Reading a nanobody interface with a DUF1579 protein

Our target is a DUF1579 domain-containing protein from Chitinimonas, possibly just one domain of it. The site we are looking at combines a largely hydrophobic stretch of strands with the surrounding loops.

Here is the target: MSMNEAALAEHRWLARLVGEWAYESECDMGPEQGTGKMSGTEIVRPFGDLWVIGEGSYGSGADSWQSIITLGYHIVDKRFVGTFVANTMTHMWVYSGTLEGDTLTLDAEGPDFHSGKTTQYQDILQIQDSASRTLTSRMLTAEGQWVQIMKASYRRKA

And here is the starting binder, a nanobody: QVQLQESGGGLVQAGGSLRLSCAASGRTSMIFIVGWFRQAPGKEREFVAAVFWSVGSTYNADSVKGRFTISRDNAKNTVSLQMNSLKPEDTAVYYCAADFTIDRPVDEFKYWGQGTQVTVSS

This is the structural model for those sequences.
């Protein structure tokens, strides 16, 4: 009897995230306006063969904040799983996700800021190539439409 | 710290228009979302519209869809609410609010303005 589960292709896909990444949030400020970009780093490390853990640091000085993301794949339920926390919020984001090609869609529940009720969110992670990936976040409205709330680009550091 | 200041309120006849502005100052680089809320006498504060600061996406309450348009000017750190086809039930104090996260309830956004009165006469 093995003491460890054997890694599957899904676990090896997550391992492609391992490394050090430069983060920049995207901002549509228009051609004549300045930019309010947020920058940072994320260090993604393996946690055995079945999980990865990402630690992010963003901003500078009094505006800095930090995050921890965990990502795995639950073999029995055949779904990606994980959590996201940040030192600026008390809500823990709990993920359930599916992978199509190089796009991982992580579903989560979270507060709906205008109704006080719970709504659906998606964090959509796309590996573009060995040196780049993106994260897009969207929130489901009461009318059943998705509204994009954030987008970020990550580039692997040399 | 972020400070918010509303302007543009006033008295208008039904069917008319007003444009509210919200000027943000201080640590504005951390802003994630800016919203407009309103409170009529004897009623709870309600959400009107919001803009997600970095991506520019907007979200309107059903009661104002098609009539109100929120927009941003990040270079001037302002958010505007264009209010058209105003009705007497739009009479309220309008508040600008901002937060650096999405996990707070509507009435607990971190930063609030003082409010500006909008009165719509029949």
């Amino acid at each position: 009897m093995s003491m460890n589960e054997a890694a599957l292709a899904e676990h090896r896909w997550l391992a492609r995230l391992v490394g050090e990444w430069a983060y920049e949030s995207e901002c549509d400020m228009g051609p004549e306006q300045g930019t309010g970009k947020m920058s940072g780093t994320e260090i993604v490390r393996p946690f055995g063969d079945l999980w990865v853990i990402g630690e992010g640091s963003y901003g500078s000085g009094a505006d800095s904040w930090q995050s921890i993301i965990t990502l795995g794949y639950h073999i029995v339920d055949k779904r990606f799983v994980g959590t996201f926390v940040a030192n600026t919020m008390t809500h823990m984001w709990v993920y359930s996700g599916t992978l199509e090609g190089d796009t991982l869609t992580l579903d989560a529940e979270g507060p709906d800021f205008h109704s006080g009720k719970t709504t659906q969110y998606q964090d959509i992670l796309q590996i573009q190539d060995s040196a780049s990936r993106t994260l897009t976040s969207r929130m489901l409205t009461a009318e059943g439409q998705w509204v994009q709330i954030m987008k970020a680009s990550y580039r692997r550091k040399a | 710290q972020v400070q918010l200041q509303e302007s543009g309120g006033g008295l208008v006849q039904a069917g008319g228009s007003l444009r509210l502005s919200c000027a943000a100052s201080g640590r504005t680089s951390m802003i994630f979302i800016v919203g407009w809320f309103r409170q009529a006498p004897g009623k709870e504060r309600e959400f009107v519209a919001a803009v997600f600061w970095s991506v520019g996406s907007t979200y309107n309450a059903d009661s104002v869809k098609g009539r109100f348009t929120i927009s941003r000017d990040n270079a001037k750190n302002t958010v505007s609410l264009q209010m058209n086809s105003l009705k007497p039930e739009d009479t309220a104090v309008y508040y600008c609010a901002a937060d650096f996260t999405i996990d707070r309830p509507v009435d607990e956004f971190k930063y609030w303005g003082q409010g500006t009165q909008v009165t719509v006469s029949s």

Residues are numbered sequentially along each chain, without an antibody numbering scheme. Every structure and binding outcome here is computed, not measured. We compare each trial with the best so far, the working design.

We begin with P105L in CDR3, where the proline only grazes the target's F113. The variant outperforms the start in silico. Leucine brushes the target's F113 and G116, while elsewhere the binder's R27 gains packing and S54 and N74 lose contacts. These small shifts offer no clear explanation. P105L enters the working design.

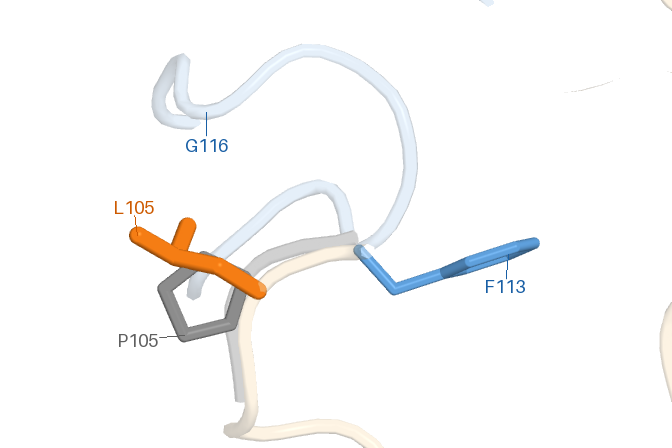
P105L beside the target's F113 and G116, with the old side chain gray, the new one orange and target residues blue. These views use one predicted model apiece and draw its polar contacts as dashes; the description keeps to bonds found in a majority of the models.

Now take S57R+I102E. In CDR2, S57 hydrogen-bonds to the backbone of the target's Q148, and in CDR3, I102 packs against the target's W93, F113 and Y121. Predicted affinity decreases sharply, and we drop the pair. No reliable complex emerges. Burying a charge among aromatic rings is probably costly, though the long arginine could also be responsible.

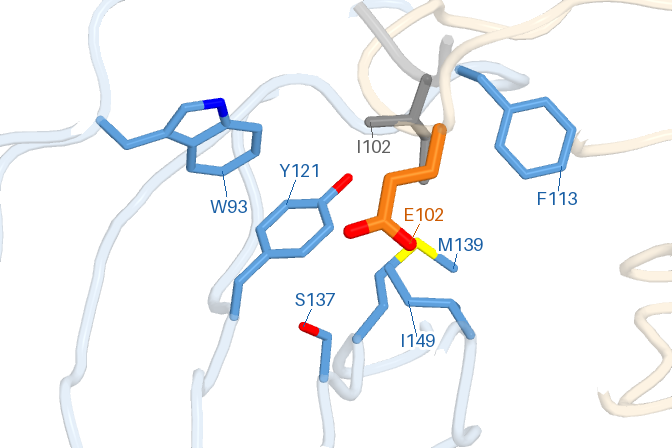
I102E laid onto the earlier pose, near the target's W93, F113 and Y121.

F52M changes a CDR2 ring that rests on the target's V147 and I149. This underperforms badly in silico and is set aside. The binder has no convincing placement, which suggests that a flexible hydrophobic chain cannot stand in for a broad, rigid ring here.

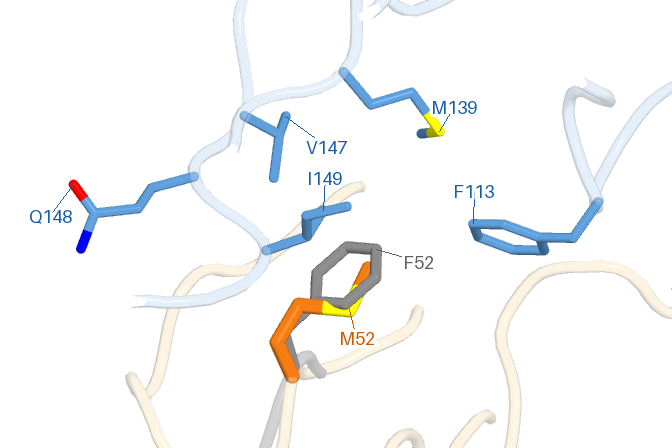
F52M with the target's F113, V147 and I149.

In I33L+E108D, the CDR1 isoleucine touches the target's F113, and the CDR3 glutamate has no lasting contact. Predicted affinity is essentially unchanged, so the working design stays. Leucine still meets F113 and aspartate still has no steady partner, as we might expect from such conservative edits.

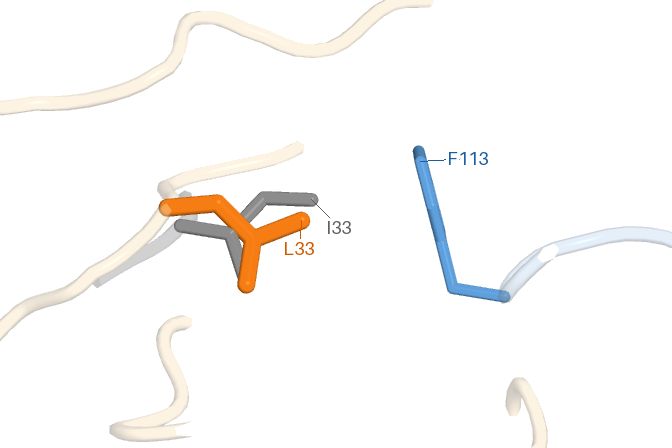
I33L next to the target's F113.

Next comes S57H+F109V, replacing the serine bonded to the target's Q148 backbone and a CDR3 ring lying against the target's F113. We see a large decrease in predicted affinity and keep neither edit. The binding mode becomes uncertain. Histidine may crowd the strand, valine may leave a gap, or both.

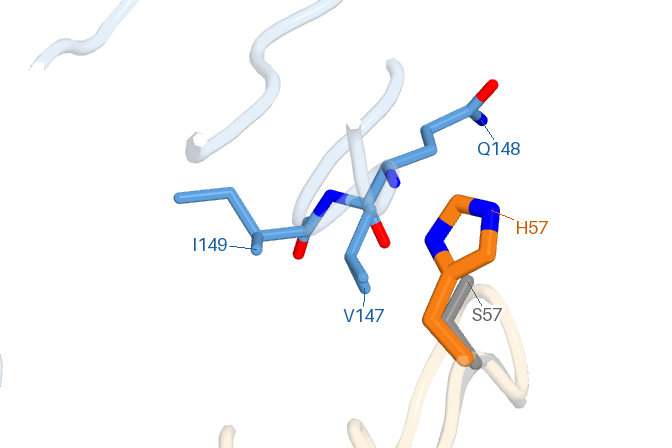
S57H laid onto the earlier pose, beside the target's V147, Q148 and I149.

F100Y adds a hydroxyl to a CDR3 ring in faint contact with the target's D63. In silico it performs about the same, and we keep the phenylalanine. Tyrosine packs against the target's T88, but its hydroxyl apparently adds little.

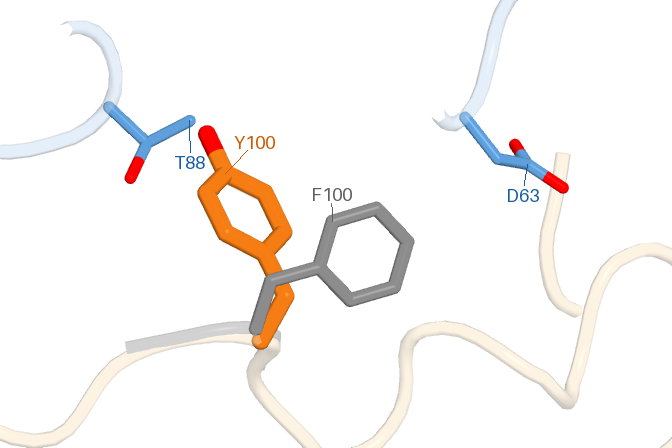
F100Y with the target's D63 and T88.

Consider V106F+E108D. The binder's V106 makes a backbone-to-backbone hydrogen bond with the target's F113 and packs against H114, while E108 has no steady partner. Predicted affinity increases, and both edits join the working design. Phenylalanine preserves the valine's contacts, and the binder's T101 and L105 now pack against the target's M89 and F113, respectively. The larger ring may help seat CDR3, but neither edit is tested alone.

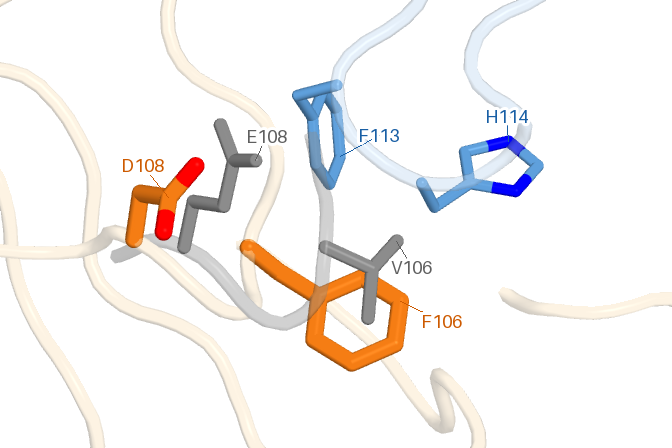
V106F+E108D, with the target's F113 and H114.

With D103W we replace a CDR3 aspartate that touches the target's M89 and H91 and hydrogen-bonds to the backbone of T90 and H91. The variant underperforms in silico, so aspartate stays. Tryptophan packs against the target's M89 and W93 but loses the hydrogen bonds, and the binder's I102 loses its own contact with W93. Added bulk seems a poor trade for a polar anchor.

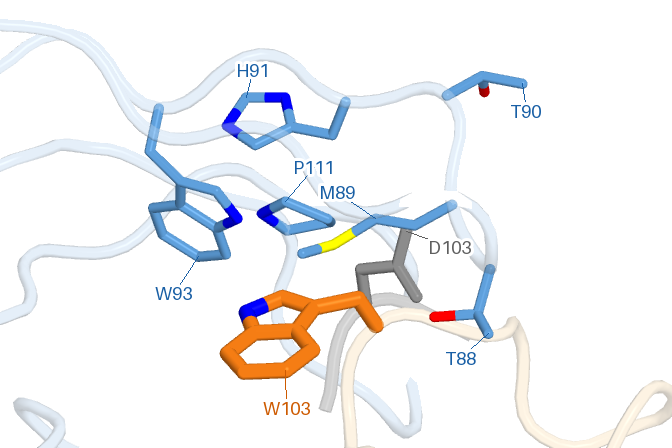
D103W among the target's M89, T90, H91 and W93.

I33L+S57F revisits the binder's contacts with the target's F113 and Q148 backbone. Here predicted affinity decreases steeply, and the pair is discarded. No dependable pose is found. Since I33L was tolerated earlier, suspicion falls on position 57. Arginine, histidine and phenylalanine are all much larger than serine, so space may be limited, though each came with a second edit.

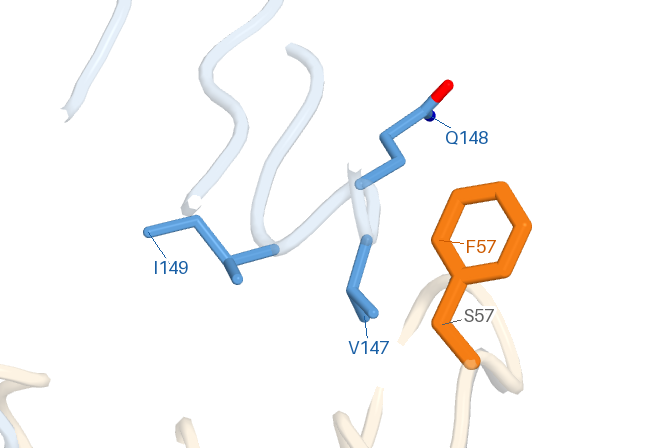
S57F laid onto the earlier pose, against the target's V147, Q148 and I149.

In F52T+R104K, the binder's F52 lies on the target's V147 and I149, and R104 just skims the target's T88 and F113. The pair falls far behind the working design in silico and is not kept. The complex cannot be placed with confidence. Given the methionine result, losing the ring at 52 is the likelier cause, although lysine may contribute.

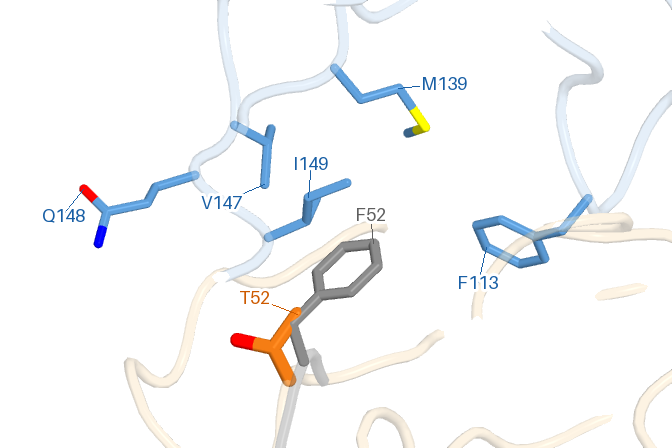
F52T laid onto the earlier pose, near the target's F113, V147 and I149.

I102W enlarges the binder residue nestled against the target's W93 and Y121. The result is a large decrease in predicted affinity, so we retain isoleucine. Tryptophan keeps both partners and even hydrogen-bonds to Y121. However, the binder's Y59 loses its hydrogen bond to the target's H114, D103 loses its bond to the H91 backbone, and T101 leaves M89. An oversized ring plausibly pushes other anchors out of position.

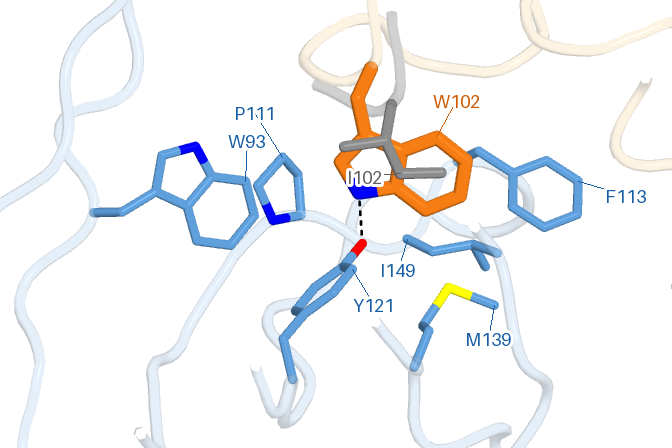
I102W with the target's W93, F113 and Y121.

Turn to A50V+V55R, both in CDR2. A50 sits against the target's F113, and V55 against Q148, I149 and M150. This combination underperforms by a wide margin in silico, and we leave it. No trustworthy arrangement appears. Valine could crowd F113, or arginine could suit the nonpolar strand surface poorly, and we cannot separate the two.

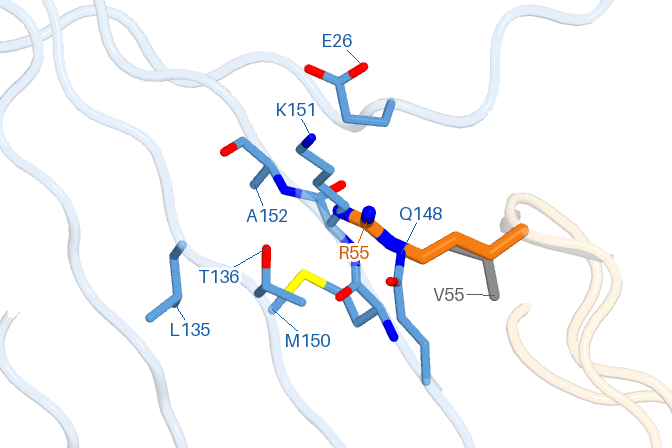
V55R laid onto the earlier pose, near the target's Q148, M150 and K151.

F100N+L105Y alters two CDR3 residues, with F100 now touching the target's T88 and L105 touching F113 and G116. Predicted affinity decreases, and the working design stands. Asparagine has no stable contact, while tyrosine leaves F113 and lies against the target's P111, G116 and K117. Other contacts reshuffle, including loss of the salt bridge from the binder's K65 to the target's E143. Tyrosine may shift the fit, but either edit could be responsible.

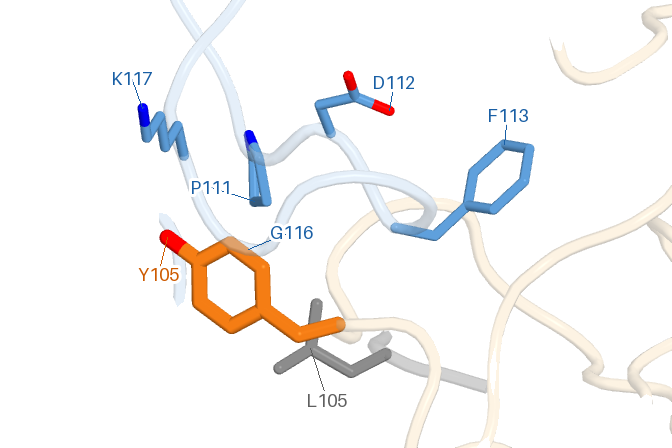
L105Y with the target's P111, F113, G116 and K117.

Now S29F+F100L. In CDR1, S29 touches the target's G36 and hydrogen-bonds to its backbone, while F100 rests on the target's T88. The pair outperforms the working design in silico, and both edits are carried forward. F29 gives up the hydrogen bond but spreads across the target's M29, G36 and M38, and L100 has no persistent contact. Aromatic packing on methionines is an attractive explanation, though leucine could help by shaping CDR3.

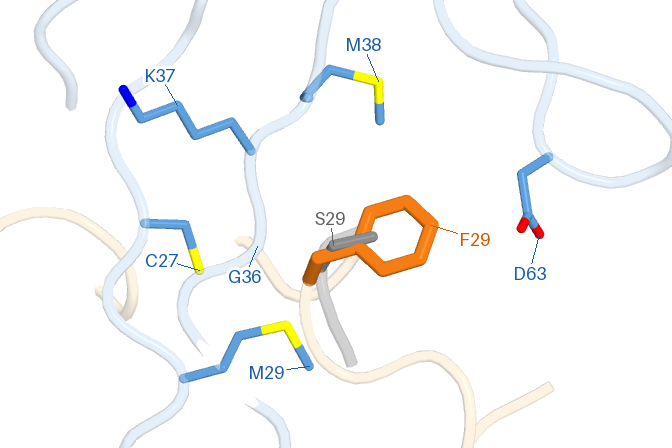
S29F with the target's M29, G36 and M38.

V55F+D103N changes the valine on the target's I149 and M150 and the aspartate bonded to the target's T90 and H91 backbone. Predicted affinity decreases greatly, and neither edit is adopted. The pose is unresolved. Phenylalanine may be too bulky, and neutral asparagine may accept backbone hydrogen bonds less well than aspartate.

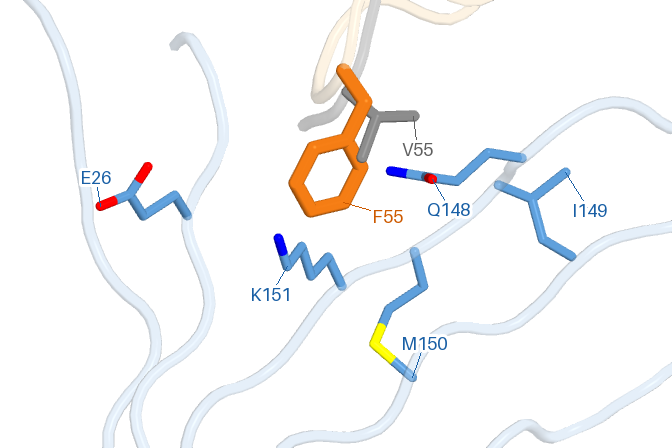
V55F beside the target's Q148, I149 and M150.

Y59G removes a CDR2 side chain that packs against the target's F113, H114, M139 and T141 and hydrogen-bonds to H114. In silico the variant underperforms severely, so tyrosine remains. Glycine holds no contact, and the binder's F109 also loses the target's F113. The tyrosine probably ties the target's loop and adjacent strand to the binder at once.

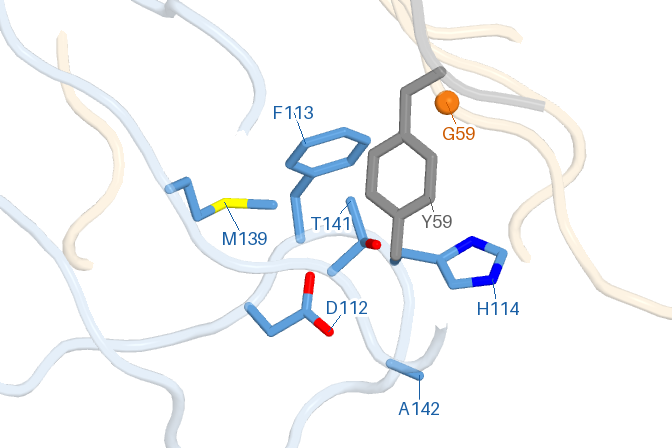
Y59G with the target's F113, H114, M139 and T141.

The best design overall carries S29F+F100L+P105L+V106F+E108D. It far outperforms the start in silico, with a confidently predicted interface.

Its sequence is: QVQLQESGGGLVQAGGSLRLSCAASGRTFMIFIVGWFRQAPGKEREFVAAVFWSVGSTYNADSVKGRFTISRDNAKNTVSLQMNSLKPEDTAVYYCAADLTIDRLFDDFKYWGQGTQVTVSS

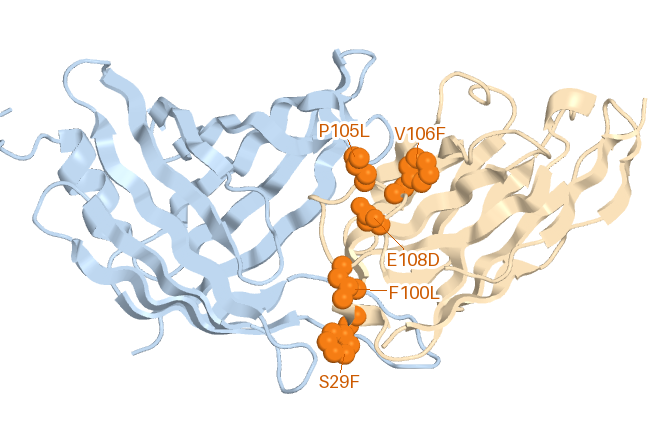
The final complex, with the target pale blue, the binder pale orange and side chains that differ from the start as orange spheres.

So what does this target want? The predictions favor a hydrophobic cradle around its F113 and H114, built from the binder's I33, F47, A50, Y59, L105, F106 and F109. Along the target's V147 to M150 strand, they favor an aromatic ring at binder position 52 and, less certainly, a compact hydrophobe at 55 and a small hydrogen-bonding residue at 57. In CDR3, they favor a medium-sized aliphatic side chain at 102 against the target's W93 and Y121, and aspartate at 103 to engage the target's backbone. Phenylalanines at binder positions 29 and 106 accompany predicted gains, each alongside another edit, while 100 and 108 tolerate some change.

The predictions argue against stripping the rings from binder positions 52 and 59 or forcing tryptophan into 102 or 103, and they suggest caution with charge at 102 and bulk at 55 or 57. They favor adding hydrophobic surface at the rim while leaving the closely fitted center intact.